# Mutations in an antibody Fv against moesin/ezrin/radixin homolog 1

Target, moesin/ezrin/radixin homolog 1: MPKAVNVRVTTIDAELEFAIQPNTTGKQLFDQVVKTIGLREIWFFGLQYTDTKSFSTWLKLNKKVMVQDVKKESPLQFKFRAKFYPEDVAEELIQDITLRLFYLQVLSVDTHDGWTIGKYLNFNCQQQ

Starting Fv: VH: QVQLQQWGAGLLKPSETLSLTCAVYGGSSGFILESWIRQPPGKGLEWIGEILSGRSINYNPSLKSRVTMSVDTSKNQFSLKVSSVTAADTAVYFCARLDLGKRGEPVWGKGTTVTVSS VL: QSVLTQPPSASGTPGQRVSISCSGSSSNIGRLIVWWYQQLPGTAPKLLIFGNDKRPSGVPDRFSGSKSGTSASLAISGLRSEDEADYYCAATLLRIGLMVFGTGTKVTVL

In silico complex, binder last:
Amino acid sequence: MPKAVNVRVTTIDAELEFAIQPNTTGKQLFDQVVKTIGLREIWFFGLQYTDTKSFSTWLKLNKKVMVQDVKKESPLQFKFRAKFYPEDVAEELIQDITLRLFYLQVLSVDTHDGWTIGKYLNFNCQQQ
Amino acid sequence: QVQLQQWGAGLLKPSETLSLTCAVYGGSSGFILESWIRQPPGKGLEWIGEILSGRSINYNPSLKSRVTMSVDTSKNQFSLKVSSVTAADTAVYFCARLDLGKRGEPVWGKGTTVTVSS
Amino acid sequence: QSVLTQPPSASGTPGQRVSISCSGSSSNIGRLIVWWYQQLPGTAPKLLIFGNDKRPSGVPDRFSGSKSGTSASLAISGLRSEDEADYYCAATLLRIGLMVFGTGTKVTVL
Repeated sequence: MPKAVNVRVTTIDAELEFAIQPNTTGKQLFDQVVKTIGLREIWFFGLQYTDTKSFSTWLKLNKKVMVQDVKKESPLQFKFRAKFYPEDVAEELIQDITLRLFYLQVLSVDTHDGWTIGKYLNFNCQQQ
Repeated sequence: QVQLQQWGAGLLKPSETLSLTCAVYGGSSGFILESWIRQPPGKGLEWIGEILSGRSINYNPSLKSRVTMSVDTSKNQFSLKVSSVTAADTAVYFCARLDLGKRGEPVWGKGTTVTVSS
Repeated sequence: QSVLTQPPSASGTPGQRVSISCSGSSSNIGRLIVWWYQQLPGTAPKLLIFGNDKRPSGVPDRFSGSKSGTSASLAISGLRSEDEADYYCAATLLRIGLMVFGTGTKVTVL
């Protein structure tokens, strides 16, 4: 059997550890994360990694994790973060977990861009 | 700009329930954090709890059994109740509001002095 | 029951630099978002620093915040008599979504 690859996914308020296969896709990893935290409103979120040039990059969900330019370390490191913000948080979000994840990301030290919530992208920005 | 006006009974006897209200003027709805903080005389600030977008509530664990916070969206108000008060609940109580959807700073009420007779 | 510890007092003469530390328990302040508030006597607290090191509009640049893995610090450079006040750090405990205030520091201008 191919060796499992250890992965650490950091949400704003927790660290999650997974073992993935060398052929695991970004979608499969993402699905494990959202299942683990009980998140159903998944449209807004993605996985970030640090690439080999030290830039933060969004994991492509339709590709294998191991073919993407993830910094080589053990375990592999990912951040679970909101990628898009809804225009009306109070009207569009149902789950408390979702609302709290947005709140924590706005307050997070790691999200320099989180302070532009009023100017954040909507779902239409998925086309680019 | 956003302003907060707060009120409630300022003198209580032990075992009574403290009830305070904070009205919001000039604010929008949305992604809003509404909080209560208190300060006993000559002492530091103590966070009591918060309501996120009128629905997700967290309380200070040391007070949780006695505290209830609520919102009245039709009046644009949020409220604090503290049951079974004692002299230790004597403090100035502040309401505060943060619009998380805007680059802004928290807005604070002017405070309400609450005295619990011994 | 989480506590953010500050020195109870600090002092300086006009023009000096005063620094106030804020340290948590043995868990790490490095995962916390730190805020700093100024409180003049008889008034509500006023935000000086948010997001560890950012100043709201209208706060002079002589107020600065910083954070390391074990502590946060507020510095007041060019100390002025109007800076005499109580100063509080505050942090959101990201793991449980709670806010806690520091013990407070009284700054005296000599």

Binder residues carry the prefix H: (heavy chain) or L: (light chain), and unprefixed residues belong to the target. Numbering is sequential along each chain. All structures and binding outcomes were predicted computationally, and none was measured.

The site centred on a largely helical stretch from Asp96 to Val109. In the starting model, the heavy chain covered Leu99, Phe102 and Tyr103, while the light chain met Leu107, Ile12 and Trp115. Each mutant was compared with its parent sequence, the best design at that point.

## H:L52D and H:I57L

When H:L52D and H:I57L were put into the binder, predicted affinity fell sharply. In the parent, H:Leu52 of CDR-H2 lay against Leu99 and Tyr103, whereas H:Ile57 only grazed Arg100. The mutant could not be placed reliably on the target. Burying a carboxylate against hydrophobic side chains was the likelier cause, although neither mutation was tested alone.

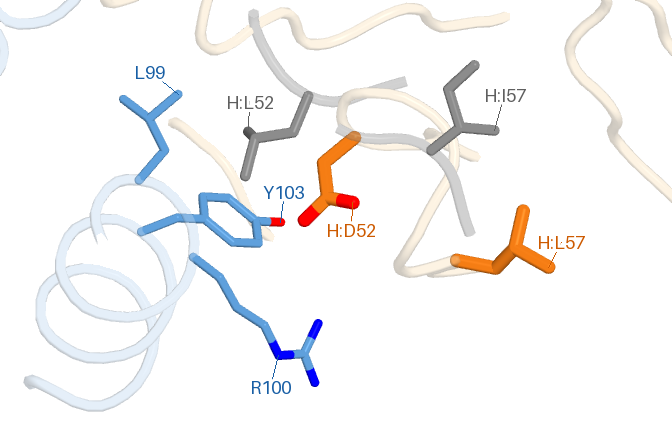
H:L52D and H:I57L beside Leu99, Arg100 and Tyr103, with old side chains gray, new ones orange and target residues blue. In every panel, a dashed line is a polar contact in that particular model; a bond that most other predictions lack is treated as absent in the text.

## H:N58V and L:K54R

Predicted binding with H:N58V and L:K54R held steady. H:Val58 rested on Arg100, which the asparagine had only brushed, and L:Arg54 contacted Asp113 where the lysine had met Trp115. These exchanges apparently offered no net benefit, and the parent sequence was kept.

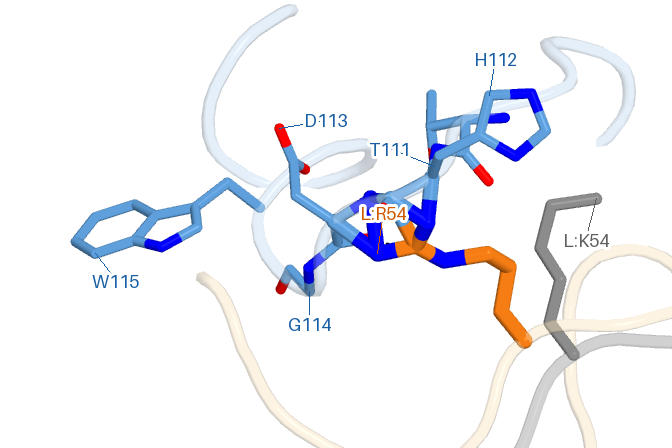
L:K54R with the target segment from Thr111 to Trp115.

## H:S53T and H:S56G

Here H:S53T and H:S56G greatly lowered predicted binding. H:Ser53 had touched Leu99 and H:Ser56 had hydrogen-bonded to Arg100, but the mutant gave no dependable bound structure. Glycine removed a hydroxyl and may have loosened CDR-H2, while the branched threonine may have crowded it.

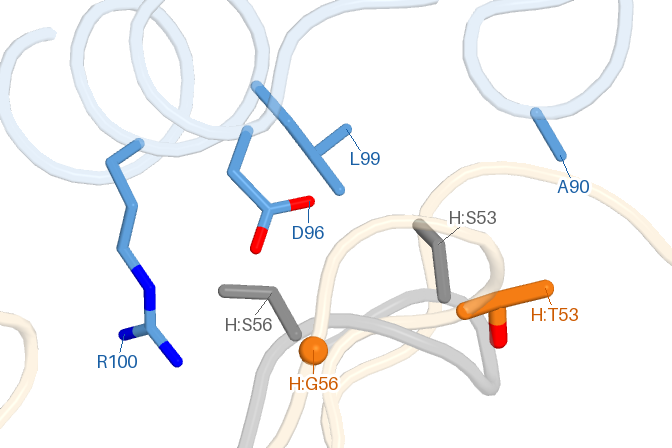
H:S53T and H:S56G overlaid on the parent's pose, near Ala90, Asp96, Leu99 and Arg100.

## H:R103Y and L:L94V

With H:R103Y and L:L94V included, the binder was predicted to outbind the parent sequence. H:Arg103 had leaned on Trp115, whereas H:Tyr103 merely skimmed Leu121. L:Val94 kept the leucine's contact with Ile12 and added Asp13. Nearby, L:Arg31 gained a hydrogen bond to the Ile12 backbone, and L:Leu32 settled against Leu107 and Ser108. The pair may therefore have seated the light chain more closely. Both mutations were carried forward.

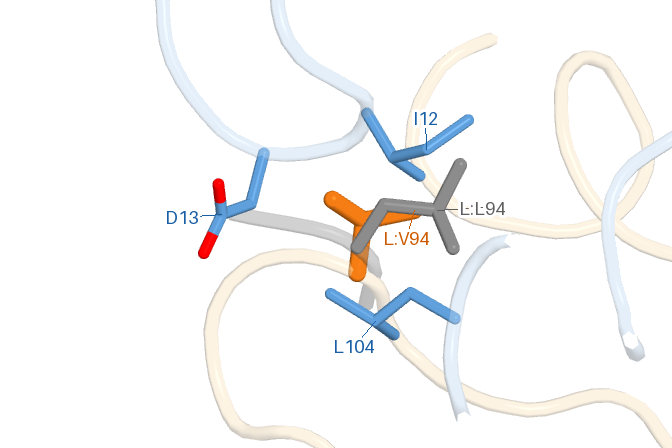
L:L94V with Ile12, Asp13 and Leu104.

## H:F31I and H:G101A

Judged against the parent sequence, the H:F31I and H:G101A mutant had a looser predicted hold. H:Ile31 retained the phenylalanine's contacts with Val89, Leu99, Phe102 and Tyr103 but missed Tyr120. H:Ala101, like the glycine, made only glancing contacts. H:Ser56 lost its hydrogen bonds to Arg100 and H:Leu52 its contact there, although L:Val94 gained a backbone bond to that residue. The smaller isoleucine may have filled the hydrophobic patch less well and shifted the neighbouring loops.

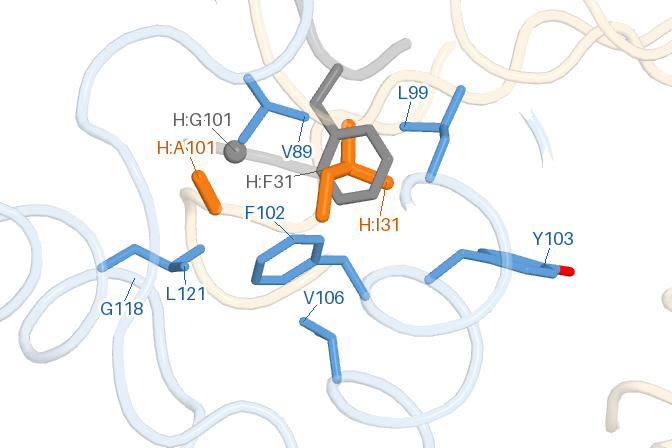
H:F31I and H:G101A with Val89, Leu99, Phe102, Tyr103, Gly118 and Leu121.

## L:R31Q and L:I33L

When L:R31Q and L:I33L were introduced, computed affinity fell. Both CDR-L1 positions kept their main-chain hydrogen bonds, to Val109 and Leu107 respectively, but L:Gln31 lacked the arginine's bond to the Ile12 backbone. That loss may have outweighed the new contacts of L:Leu33 with Val109 and of H:Tyr103 with Lys119.

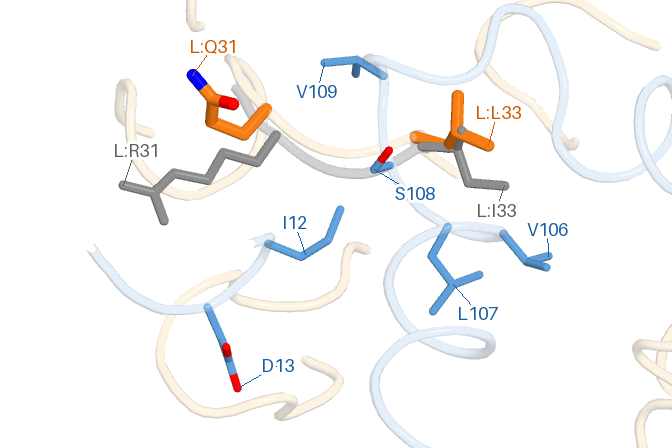
L:R31Q and L:I33L with Ile12, Asp13 and Val106 through Val109.

## H:S53R and L:R31K

Modelled binding with H:S53R and L:R31K worsened severely. H:Ser53 had sat at the edge of Ala90 and Leu99, and L:Arg31 had bonded to the backbones of Ile12 and Val109. No trustworthy complex emerged for the mutant. Arginine may have been too bulky in place of serine, or lysine a poor substitute for a guanidinium group.

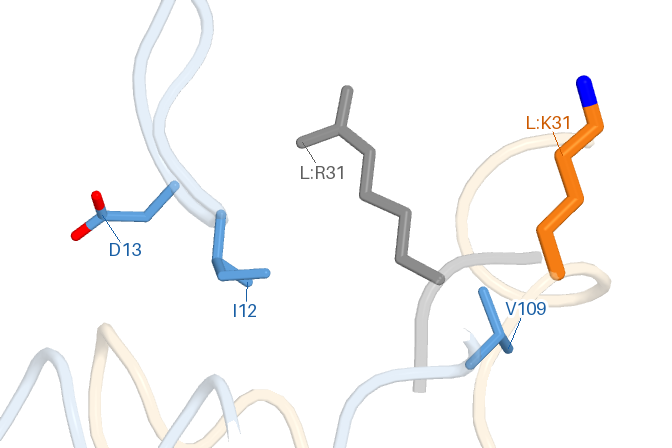
L:R31K overlaid on the parent's pose, near Ile12, Asp13 and Val109.

## H:F31G and H:R55Y

Here H:F31G and H:R55Y lowered expected binding steeply. H:Phe31 had occupied the hydrophobic patch around Phe102, while H:Arg55 had formed a salt bridge with Asp96, bonded to the Leu93 backbone and lain along Leu99. The mutant's position on the target was uncertain. Removing both the ring and the positive charge plausibly cost two anchors at once.

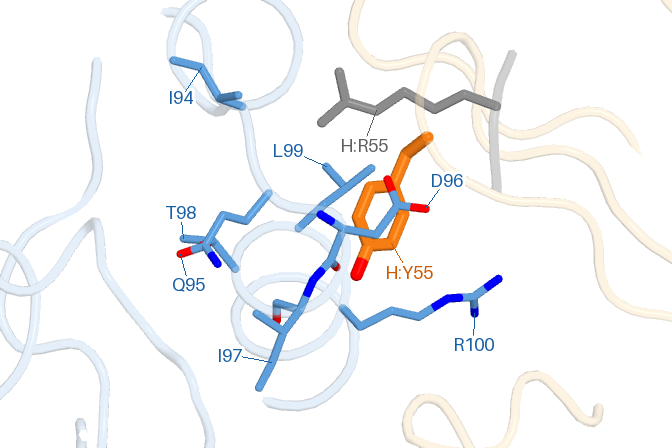
H:R55Y overlaid on the parent's pose, beside Ile94 through Arg100.

## L:L93D

With L:L93D included, the binder was expected to bind more tightly than the parent sequence. Neither leucine nor aspartate made a lasting target contact at this CDR-L3 position. Elsewhere, H:Phe31 reached Ile117 and L:Ile33 reached Trp115, while H:Ser56 lost a backbone hydrogen bond to Arg100. The contacts did not clearly explain the gain, which may have arisen through loop shape. The mutation was retained.

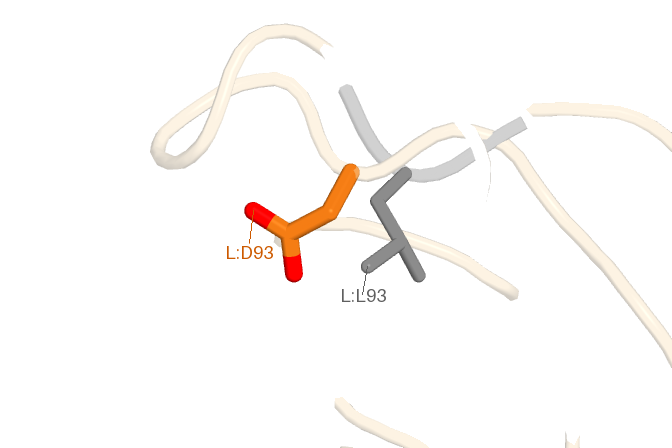
L:L93D, with no target residue near enough to be drawn.

## H:Y103H and L:F50W

Against the parent sequence, the modelled hold of the H:Y103H and L:F50W mutant was neither firmer nor looser. H:Tyr103 and the framework residue L:Phe50 had each just reached Trp115. H:His103 instead met Thr116, and the larger L:Trp50 engaged Trp115 more fully. Extra contact on this flank seemed to matter little, and neither mutation was kept.

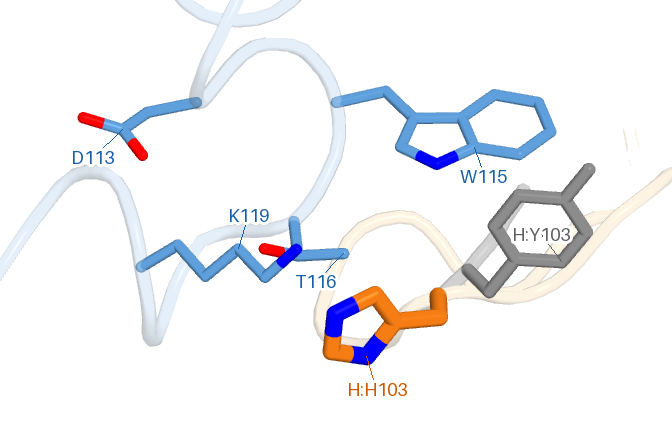
H:Y103H with Asp113, Trp115, Thr116 and Lys119.

## H:Y103L and L:L32F

When H:Y103L and L:L32F were put into the binder, predicted affinity rose. H:Leu103 pressed against Val106 and Leu107, whereas the tyrosine had only grazed Trp115. L:Phe32 kept the leucine's contacts with Leu107 and Ser108 and extended to Ile12 and Leu104. Better coverage of the hydrophobic helix face probably outweighed contacts lost elsewhere with Trp115 and Ile117, though the two contributions were not separated. Both mutations entered the parent sequence.

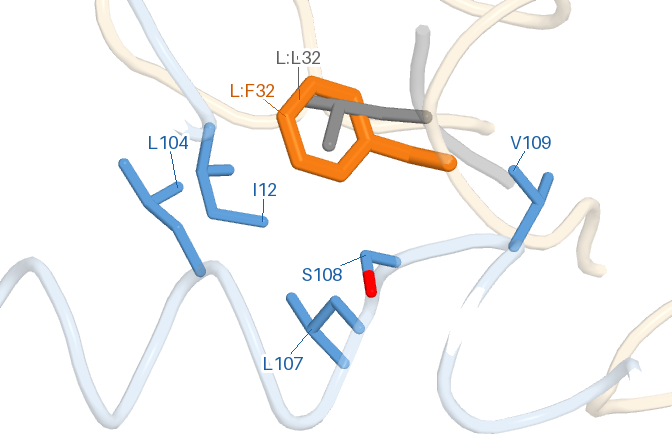
L:L32F with Ile12, Leu104, Leu107, Ser108 and Val109.

## H:L103A and H:G104L

Computed binding with H:L103A and H:G104L stayed about level. H:Ala103 gave up Val106 and Leu107, but H:Leu104 took over both, from a position where glycine had made no stable contact. This suggested that either CDR-H3 position could supply the leucine. The parent sequence remained unchanged.

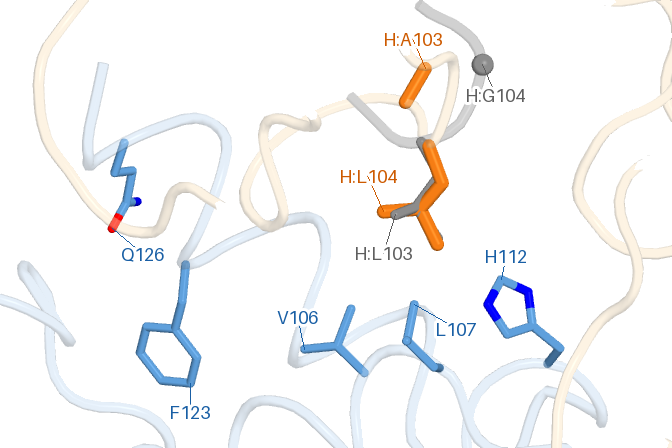
H:L103A and H:G104L with Val106, Leu107, His112, Phe123 and Gln126.

## H:R55L and H:D99F

Here H:R55L and H:D99F lowered predicted binding. H:Leu55 still touched Leu99 but could not reproduce the arginine's salt bridge with Asp96 or its hydrogen bonds to the backbones of Ala90, Leu93 and Ile94. H:Phe31 also lost contact with Leu99. Neither H:Asp99 nor H:Phe99 consistently met the target, so the missing polar network was the more direct explanation.

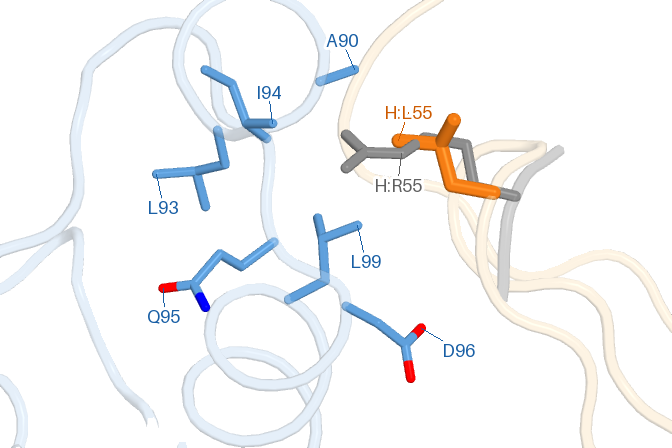
H:R55L with Ala90, Leu93 through Asp96, and Leu99.

## L:T92M

With L:T92M included, the binder was predicted to track the parent sequence closely. Methionine nestled against Tyr103, Leu104 and Leu107, which threonine had touched only lightly, and H:Asn58 gained a hydrogen bond to Arg100. Why these additions brought no benefit was unclear, and the mutation was not adopted.

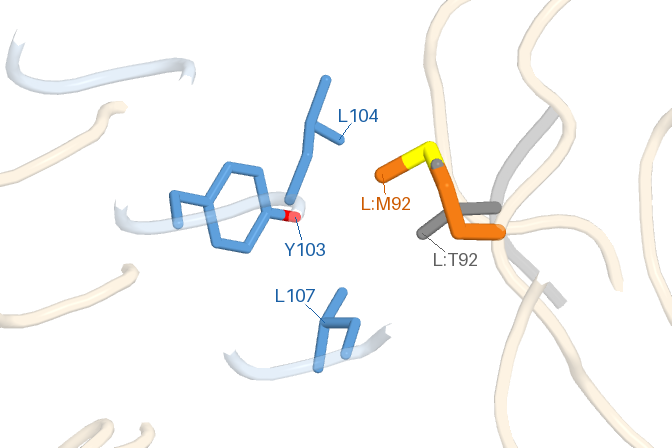
L:T92M with the target's Tyr103, Leu104 and Leu107.

## H:G101E

Judged against the parent sequence, the H:G101E mutant had about the same predicted grip. The glycine had brushed Phe123, whereas glutamate formed a salt bridge with Lys119, and H:Ser56 and H:Asn58 gained contacts with Arg100. The new ion pair may only have repaid the cost of stripping water from its charges. The parent sequence was kept.

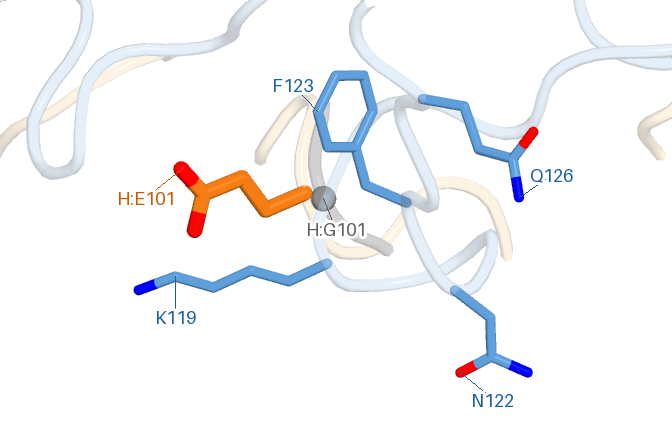
H:G101E with Lys119, Asn122, Phe123 and Gln126.

## The resulting design

The best design differed from the start by H:R103L, L:L32F, L:L93D and L:L94V. It was predicted to bind far better than the starting Fv, with moderate confidence in the modelled interface.

Its sequence: VH: QVQLQQWGAGLLKPSETLSLTCAVYGGSSGFILESWIRQPPGKGLEWIGEILSGRSINYNPSLKSRVTMSVDTSKNQFSLKVSSVTAADTAVYFCARLDLGKLGEPVWGKGTTVTVSS VL: QSVLTQPPSASGTPGQRVSISCSGSSSNIGRFIVWWYQQLPGTAPKLLIFGNDKRPSGVPDRFSGSKSGTSASLAISGLRSEDEADYYCAATDVRIGLMVFGTGTKVTVL

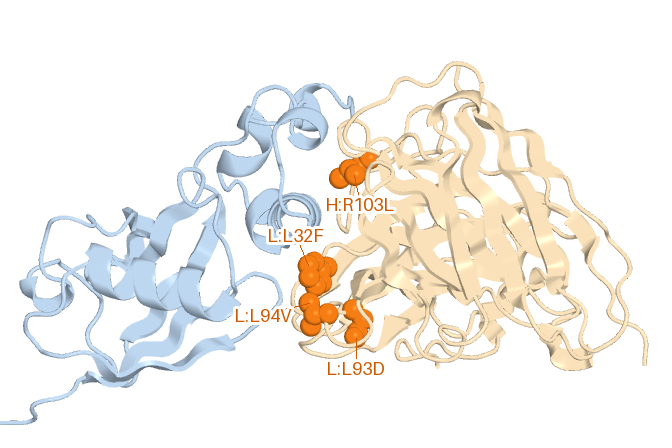
The whole complex, with the target pale blue, the binder pale orange and side chains that differ from the start as orange spheres.

## What the predictions favored

The predictions favored hydrophobic coverage of the target helix from Leu99 to Leu107. An aromatic ring at H:31 and leucines at H:33, H:52 and H:100 surrounded the target's Tyr103, which also hydrogen-bonded to H:Glu50. A leucine at H:103 or H:104 covered Val106 and Leu107, and phenylalanine at L:32 spanned the helix and Ile12.

Arginines were favored at both ends of this surface, with H:Arg55 engaging Asp96 and the nearby backbone, and L:Arg31 the backbone of Ile12. In CDR-L3, the preferred residues were a compact valine at L:94 and aspartate at L:93. Only the aspartate's benefit was isolated, so the other preferences rested on paired mutations or modelled contacts.

Added contacts around Asp113, Trp115 and Lys119 brought no evident gain. The predictions argued against shrinking H:Phe31, replacing either arginine, or disturbing CDR-H2 with a negative charge at H:52, extra bulk at H:53 or glycine at H:56.